The target was 5-hydroxyisourate hydrolase from a bacterium of the Terrabacteria group, an enzyme of the pathway that breaks down uric acid.

The target had this sequence: MSLSTHVLDAALGRPAAGVAVALTAPDGTVREGVTDDDGRIGDLAPGALPGGTYRLRFDTGSYFSATGQAGFYPEVVVAVTVDADRPHTHVPLLLSPFSYSTYRGS

The starting design, a helical minibinder of 82 residues, had this sequence: HHHHHDDDDEELIEMLRNFAKGARNLVRYFIKSGSYDEELIERLIKLITELEEKLSDGDADLEELLEIYQEMQEALLEIADN

Predicted starting complex, target first:
Amino acid sequence: MSLSTHVLDAALGRPAAGVAVALTAPDGTVREGVTDDDGRIGDLAPGALPGGTYRLRFDTGSYFSATGQAGFYPEVVVAVTVDADRPHTHVPLLLSPFSYSTYRGS
Amino acid sequence: HHHHHDDDDEELIEMLRNFAKGARNLVRYFIKSGSYDEELIERLIKLITELEEKLSDGDADLEELLEIYQEMQEALLEIADN
Repeated sequence: MSLSTHVLDAALGRPAAGVAVALTAPDGTVREGVTDDDGRIGDLAPGALPGGTYRLRFDTGSYFSATGQAGFYPEVVVAVTVDADRPHTHVPLLLSPFSYSTYRGS
Repeated sequence: HHHHHDDDDEELIEMLRNFAKGARNLVRYFIKSGSYDEELIERLIKLITELEEKLSDGDADLEELLEIYQEMQEALLEIADN
């Protein structure tokens, strides 16, 4: 397990379940997952990750539609630096209709 | 031309009220789930309480409110870090 995410819905005050996430590796390879009932994808990229720039794309527009929220973000894209020397990279997302925050986790 | 910064302030205040409500709901979720960092939860509750108090006061300046908001976001993200 080398990359994971955790999405919290700060407006409804619950984990954001059912958020589609696409991870694009530096070589263009795409892996996809959907957040579980706890708002997590525990292993979006199995195995050792080469170092470089990865992009996570969260389909927040579909999520907002499904939860009856009018949101500003049809998607959220976060570019992150993966260090090949780290055993795991965690990228959480705190999501609201008109604001989001992210943080490099452990 | 009738735009006024008080209207912008009120929209921000409403956003912060909704955020505090959502944060309280997240606290309830974390406690029910049984897997959480108690120190982080206690810090988050203190921040939520402070924000709610200042929002009901009507006195707090926006810089104070936004500082608490940022600290709450950091605490929530830290909890989401597993």

The site lay across the target's strands and neighboring loops. It took in His6, the stretch from Leu8 to Pro15, Asp38 and Arg40, then His90, Pro92 and Leu94, and the tail from Phe98 to Ser106. All structures and outcomes described here were computed, and no affinity was measured. Each mutant was made from the baseline, meaning the best design up to that point. Mutations always refer to binder residues.

Relative to the starting design, Leu77→Tyr + Asp81→His was predicted to disfavor complex formation. Both positions lay in the binder's third helix, where the mutant gained an aromatic ring in place of an aliphatic side chain and lost a negative charge. Neither design could be placed reliably on the target, so there were no contacts to explain the difference. The starting design remained the baseline.

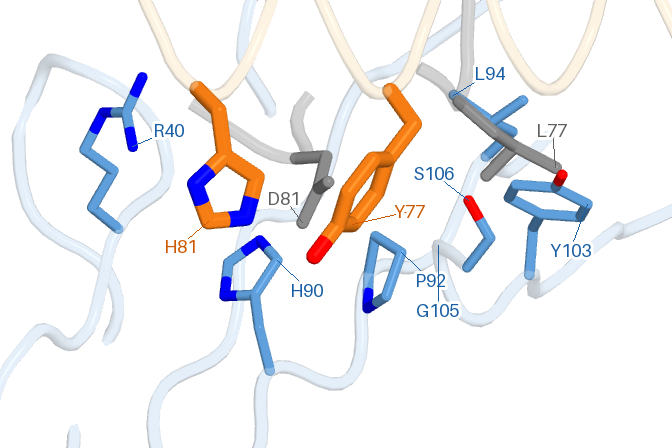
Leu77→Tyr + Asp81→His near target Pro92, Leu94, Tyr103 and Ser106, with old side chains in gray, new ones in orange and target residues in blue. Only one of the repeated predictions is pictured each time, with dashes for its possible hydrogen bonds; the discussion ignores those that don't recur across predictions.

Asn18→Thr + Ile79→Leu yielded a binder expected to grip the target more firmly than the baseline. A well-defined complex now emerged, in which Thr18, in the first helix, rested against target Ala11. The methyl group of threonine may suit that small nonpolar neighbor better than the amide of asparagine. Leu79, in the third helix, made no lasting contact, but it could have acted through the binder's own fold, so neither mutation could be credited alone. Both were carried forward.

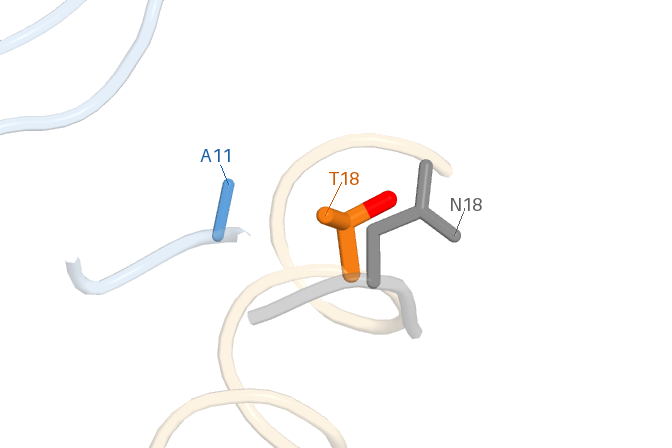
Asn18→Thr beside target Ala11.

Carrying Tyr29→Lys + Phe30→Leu, the binder was predicted to bind far worse than the baseline. Tyr29, in the first helix, had lain against target His6, Pro15 and Asp38, forming hydrogen bonds to His6 and to both the side chain and backbone of Asp38. Its neighbor Phe30 had covered target Leu8. The mutant lacked both rings and had no dependable placement. Lysine might in principle pair with an aspartate, but it offers neither the flat surface nor the rigidly held hydroxyl of tyrosine. The pair was discarded.

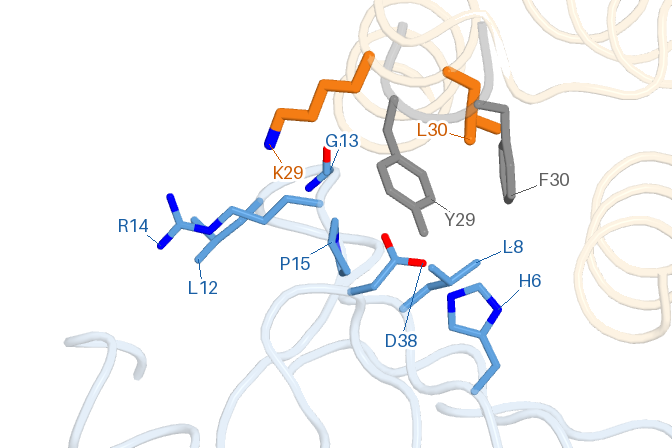
Tyr29→Lys + Phe30→Leu, overlaid on the earlier design's pose, with target His6, Leu8, Pro15 and Asp38.

In the models, Phe30→Met + Ala80→Gly strongly disfavored complex formation, and the baseline stood. Ala80, in the third helix, had nestled against target His6 and Leu8 while its backbone formed hydrogen bonds to His6 and His90. Glycine removes the methyl group and makes a helix more flexible, and methionine replaces the rigid ring at position 30 with a mobile chain. Both mutations thus altered the covering of target Leu8, and either could explain why no reliable complex was found.

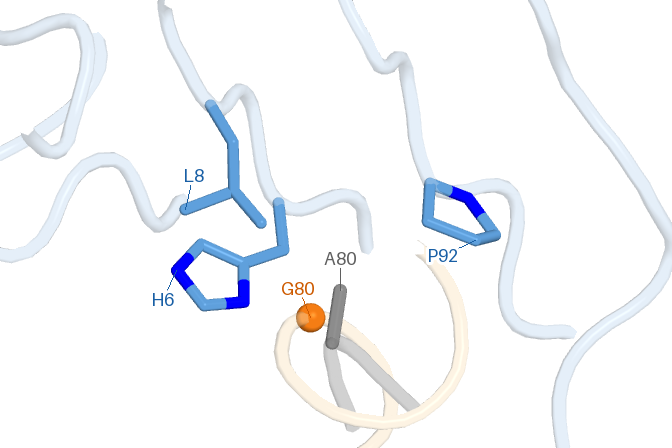
Ala80→Gly with target His6, Leu8 and Pro92.

Tyr29→Glu + Leu76→Phe gave a binder with a much weaker predicted grip than the baseline, and it too was set aside. Its position on the target was uncertain. Glutamate would bring a negative charge close to target Asp38, where tyrosine had donated a hydrogen bond. Leu76, in the third helix, had touched target Leu94, and phenylalanine may have been too bulky for that spot. The two effects could not be separated.

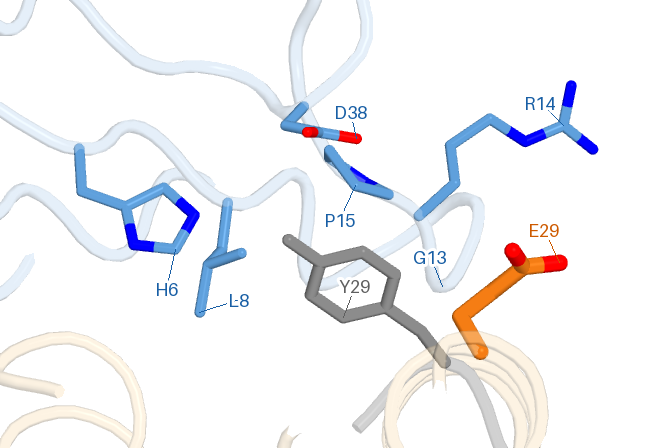
Tyr29→Glu with target His6, Pro15 and Asp38.

With Leu77→Asn alone, the binder was expected to bind worse than the baseline. Leu77 had sat among target Pro92, Leu94, Ser101, Thr102 and Tyr103, a patch that mixes nonpolar surface with polar groups, and the asparagine mutant could not be positioned with confidence. A polar side chain pays a price for leaving water unless it finds a well-placed partner, which this amide perhaps did not. Leucine was retained.

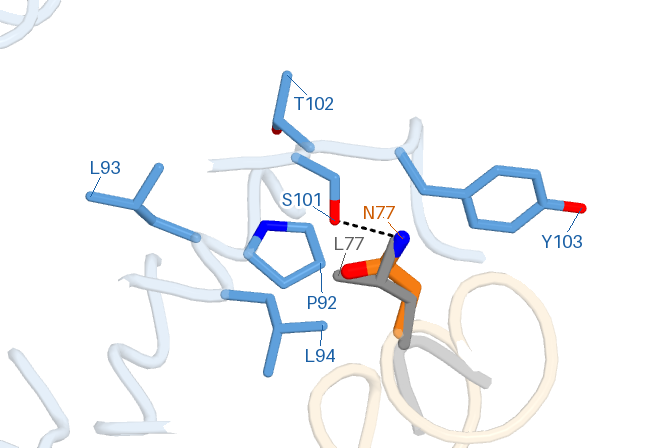
Leu77→Asn among target Pro92, Leu94, Ser101, Thr102 and Tyr103.

Compared with the baseline, Leu26→Met was computed to disfavor complex formation and was not adopted. Leu26, in the first helix, had fitted against target Leu8, Gly13 and Arg14, whereas the mutant had no well-defined binding mode. Since methionine is also hydrophobic and similar in size, this single mutation suggested that shape mattered here. Branched leucine probably filled the space better than a longer, more flexible chain.

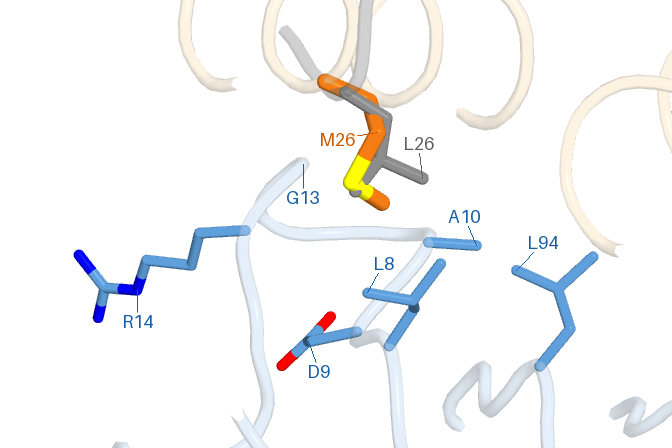
Leu26→Met with target Leu8, Ala10, Gly13 and Arg14.

Asn25→Met + Tyr69→His produced a binder predicted to hold the target about as firmly as the baseline. Asn25, in the first helix, had touched target Gly13, and methionine kept that contact while also reaching Leu12. In the third helix, Tyr69 had only grazed target Ser99, and histidine made no persistent contact. A small gain may have offset a small loss, or both positions may have mattered little. The baseline was unchanged.

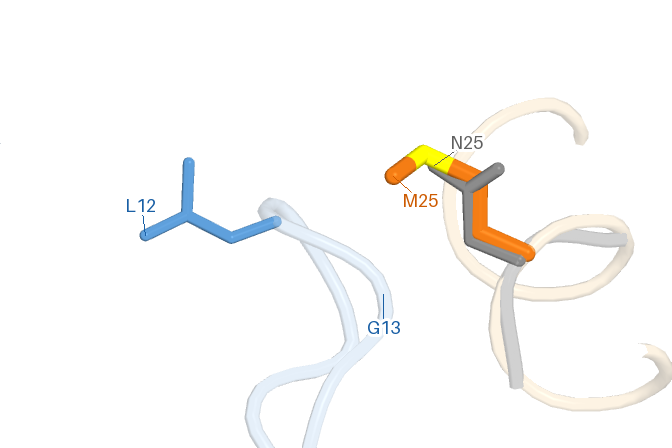
Asn25→Met next to target Leu12 and Gly13.

Bearing Gly22→Asn + Ala80→Thr, the binder was modelled as binding far worse than the baseline, and the pair was dropped. Gly22, in the first helix, had just brushed target Ala10, Ala11 and Gly13, so a side chain there might push the helix away from the target. Threonine at position 80 added a β-branched group where alanine had already met target His6 and Leu8. Crowding at either place was plausible, but there was no trustworthy complex in which to check it.

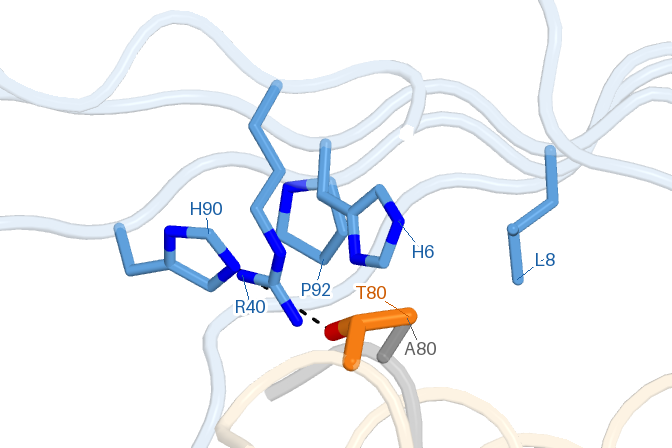
Ala80→Thr with target His6, Leu8, His90 and Pro92.

Against the same baseline, Gly22→Met + Leu77→Val appeared in the predictions to disfavor complex formation heavily. Again the binder found no reliable position. Methionine put a long side chain where glycine had allowed a close approach to the target's Ala10 and Ala11. Valine gave up some of leucine's reach toward target Pro92 and Leu94, and it is less suited to a helix. Either might have been responsible, and neither was kept.

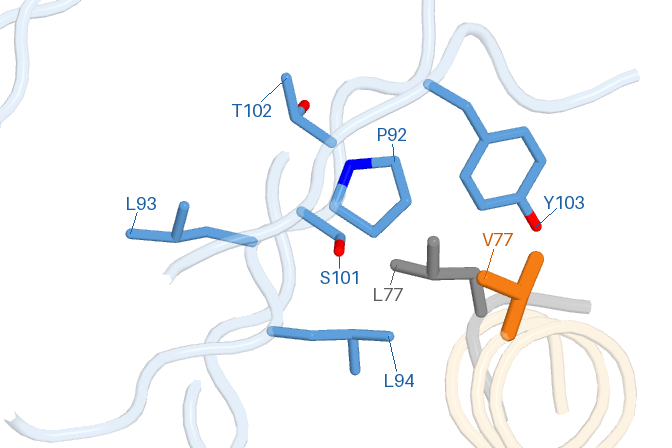
Leu77→Val with target Pro92, Leu94, Ser101 and Tyr103.

Asp81→Ser yielded a binder expected to grip the target far more firmly than the baseline. Near the end of the third helix, Asp81 had touched target Gly105 and Ser106, with hydrogen bonds to the side chain and backbone of Ser106. Ser81 still touched Gly105 and now joined Ser106 through a hydrogen bond between the two backbones, while binder Ala80 lost its contact and hydrogen bond with target His6. These contacts alone did not explain so large a gain. Because Ser106 ends the target chain, removing a negative charge near its terminal carboxylate may have helped. This mutant became the baseline.

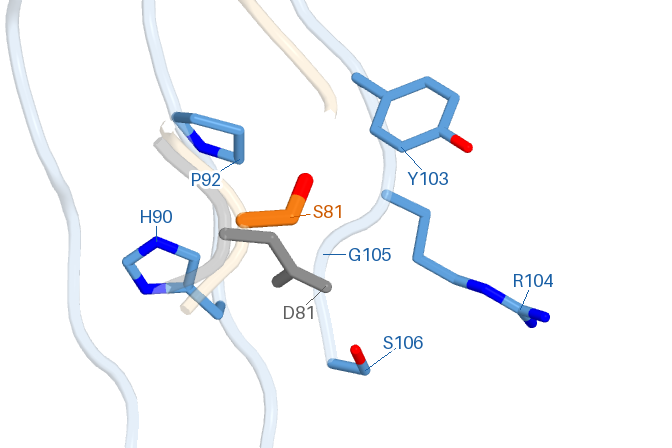
Asp81→Ser with target Tyr103, Gly105 and Ser106.

Carrying Phe30→Tyr + Ala80→Ile, the binder was predicted to bind far worse than the new baseline. Ile80 kept alanine's contact with target Leu8 and its backbone hydrogen bond to His90, and it also reached His6, Pro92 and Leu93. Binder Asn82 gained a hydrogen bond to target Ser106. However, Tyr30 only skimmed target His6 and Leu8, binder Tyr29 lost its hold on His6, and binder Thr18 left target Ala11. The added bulk seemed to have levered the first helix out of position, so that a local gain cost contacts elsewhere. Both mutations were rejected.

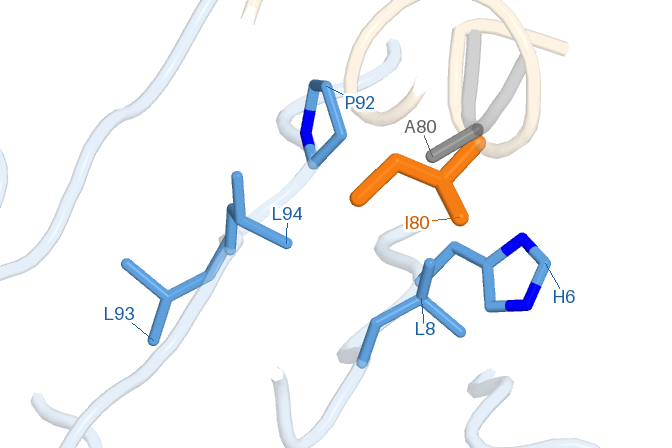
Ala80→Ile with target His6, Leu8, Pro92 and Leu93.

Relative to the baseline, Lys21→Arg left predicted complex formation essentially unaffected. Neither side chain made steady contact with the target from this position in the first helix. Exchanging one positive residue for another away from the interface would be expected to do little, and lysine stayed.

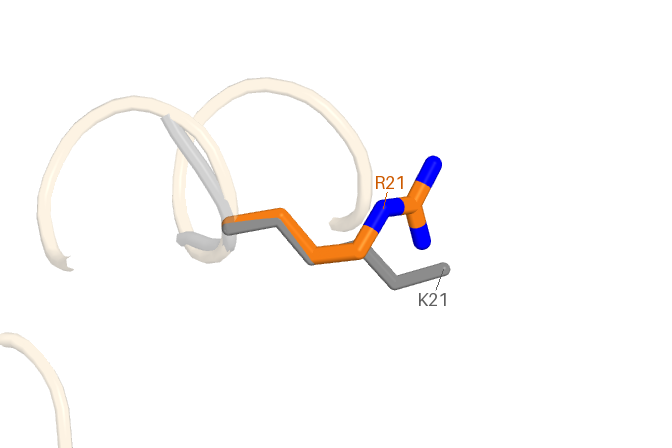
Lys21→Arg, with no target residue close enough to be drawn.

Met15→Arg gave a binder with a firmer computed grip than the baseline. Met15, early in the first helix, had made no consistent contact, whereas Arg15 lay against target Phe98. Arginine is long, and its flat, positively charged guanidinium group can interact favorably with an aromatic ring, which may account for the gain. The mutation joined the baseline.

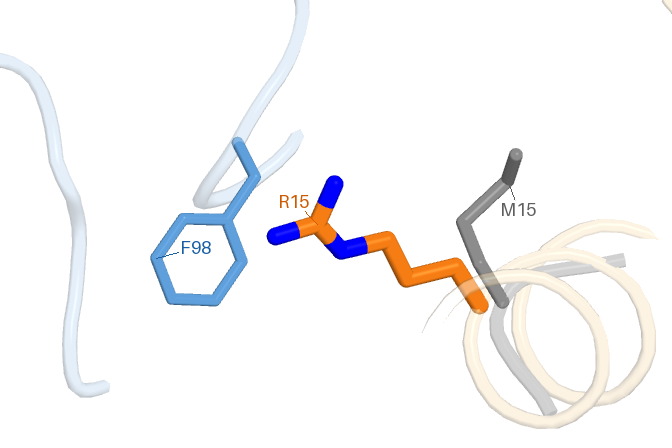
Met15→Arg beside target Phe98.

With Tyr29→Trp + Ala80→Pro, the binder was expected to bind much worse than the baseline, and no convincing complex was obtained. Tryptophan is aromatic but larger than tyrosine, and it lacks the hydroxyl suited to bonding with target His6 and Asp38. Proline has no backbone amide hydrogen and distorts helices, so it could have disturbed the segment where Ala80 met target Leu8 and His90. Neither mutation was carried forward.

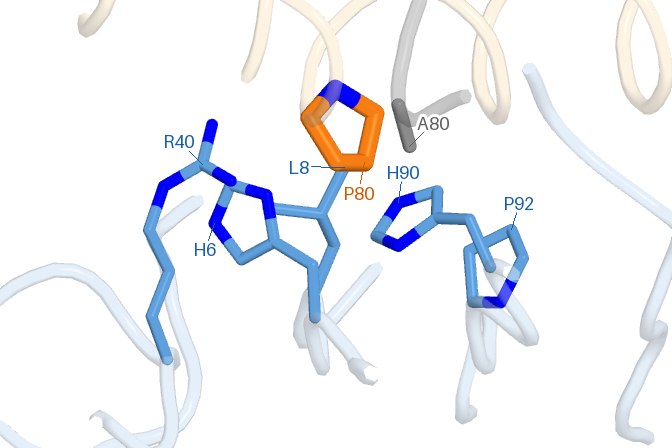
Ala80→Pro with target His6, Leu8, His90 and Pro92.

Measured against the baseline's prediction, Leu77→Ser + Glu78→Met seemed to favor complex formation. Ser77 traded leucine's broad contact with target Pro92, Leu94 and Ser101 to Tyr103 for a hydrogen bond to Ser101. Met78 lay against target Tyr103, which glutamate had scarcely reached. Elsewhere, binder Gln73 moved its hydrogen bond from target Ser101 to Ser99, binder Leu26 gained contact with target Ala10, and binder Tyr29 with target Leu8. Serine may have found a partner that asparagine could not, while methionine supplied nonpolar contact next door, although their contributions were not isolated. Both were kept.

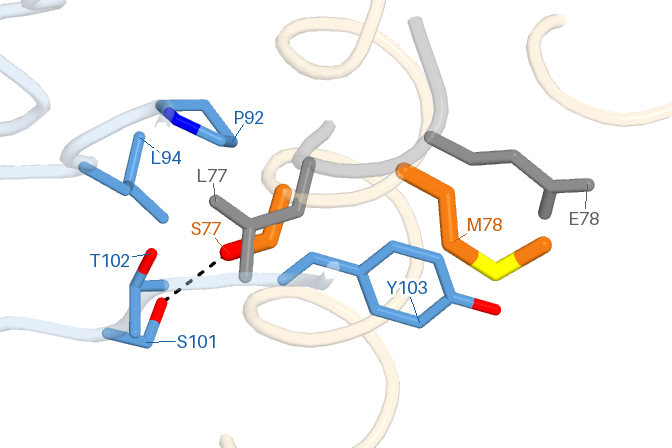
Leu77→Ser + Glu78→Met with target Pro92, Leu94, Ser101 and Tyr103.

This mutant was the best design overall, combining Met15→Arg + Asn18→Thr + Leu77→Ser + Glu78→Met + Ile79→Leu + Asp81→Ser. It was predicted to bind far better than the starting design, through a confidently modelled interface.

Its sequence was: HHHHHDDDDEELIERLRTFAKGARNLVRYFIKSGSYDEELIERLIKLITELEEKLSDGDADLEELLEIYQEMQEALSMLASN

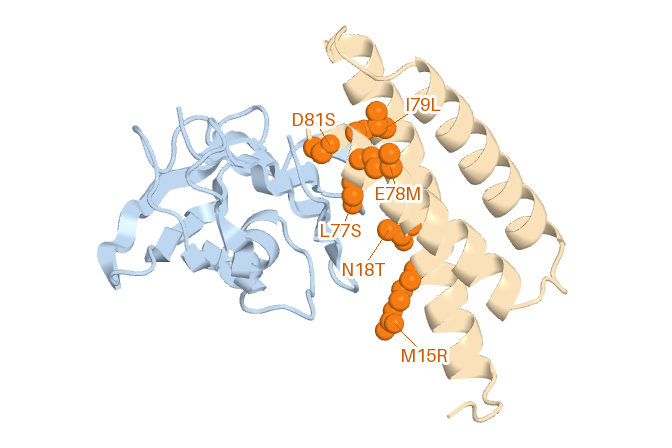
The whole final complex, with the target in pale blue, the binder in pale orange and the side chains that differ from the start as orange spheres.

Taken together, the predictions favored a binder that laid its first and third helices around target Leu8, covering it with Leu26, Tyr29, Phe30 and Ala80. They favored branched leucine at position 26, tyrosine at 29 for hydrogen bonds to target His6 and Asp38, phenylalanine at 30, and compact alanine at 80, with its backbone bonded to target His90. Near the target's Ala10 and Ala11, the preferred binder residues were Thr18, Phe19 and the minimal Gly22. Toward the other side of the site, binder Arg15 and Met78 offered long side chains to the rings of target Phe98 and Tyr103, Leu76 met target Leu94, and Tyr69, Gln73 and Ser77 supplied hydrogen bonds to target Ser99 and Ser101.

The clearest single preference was for small, neutral serine over aspartate at binder position 81, although Ser81 made no steady contact in the final model. The predictions argued against methionine at 26 and asparagine at 77. They also argued against replacing Gly22, Tyr29, Phe30 or Ala80, with the caution that those positions were only ever changed alongside a second mutation.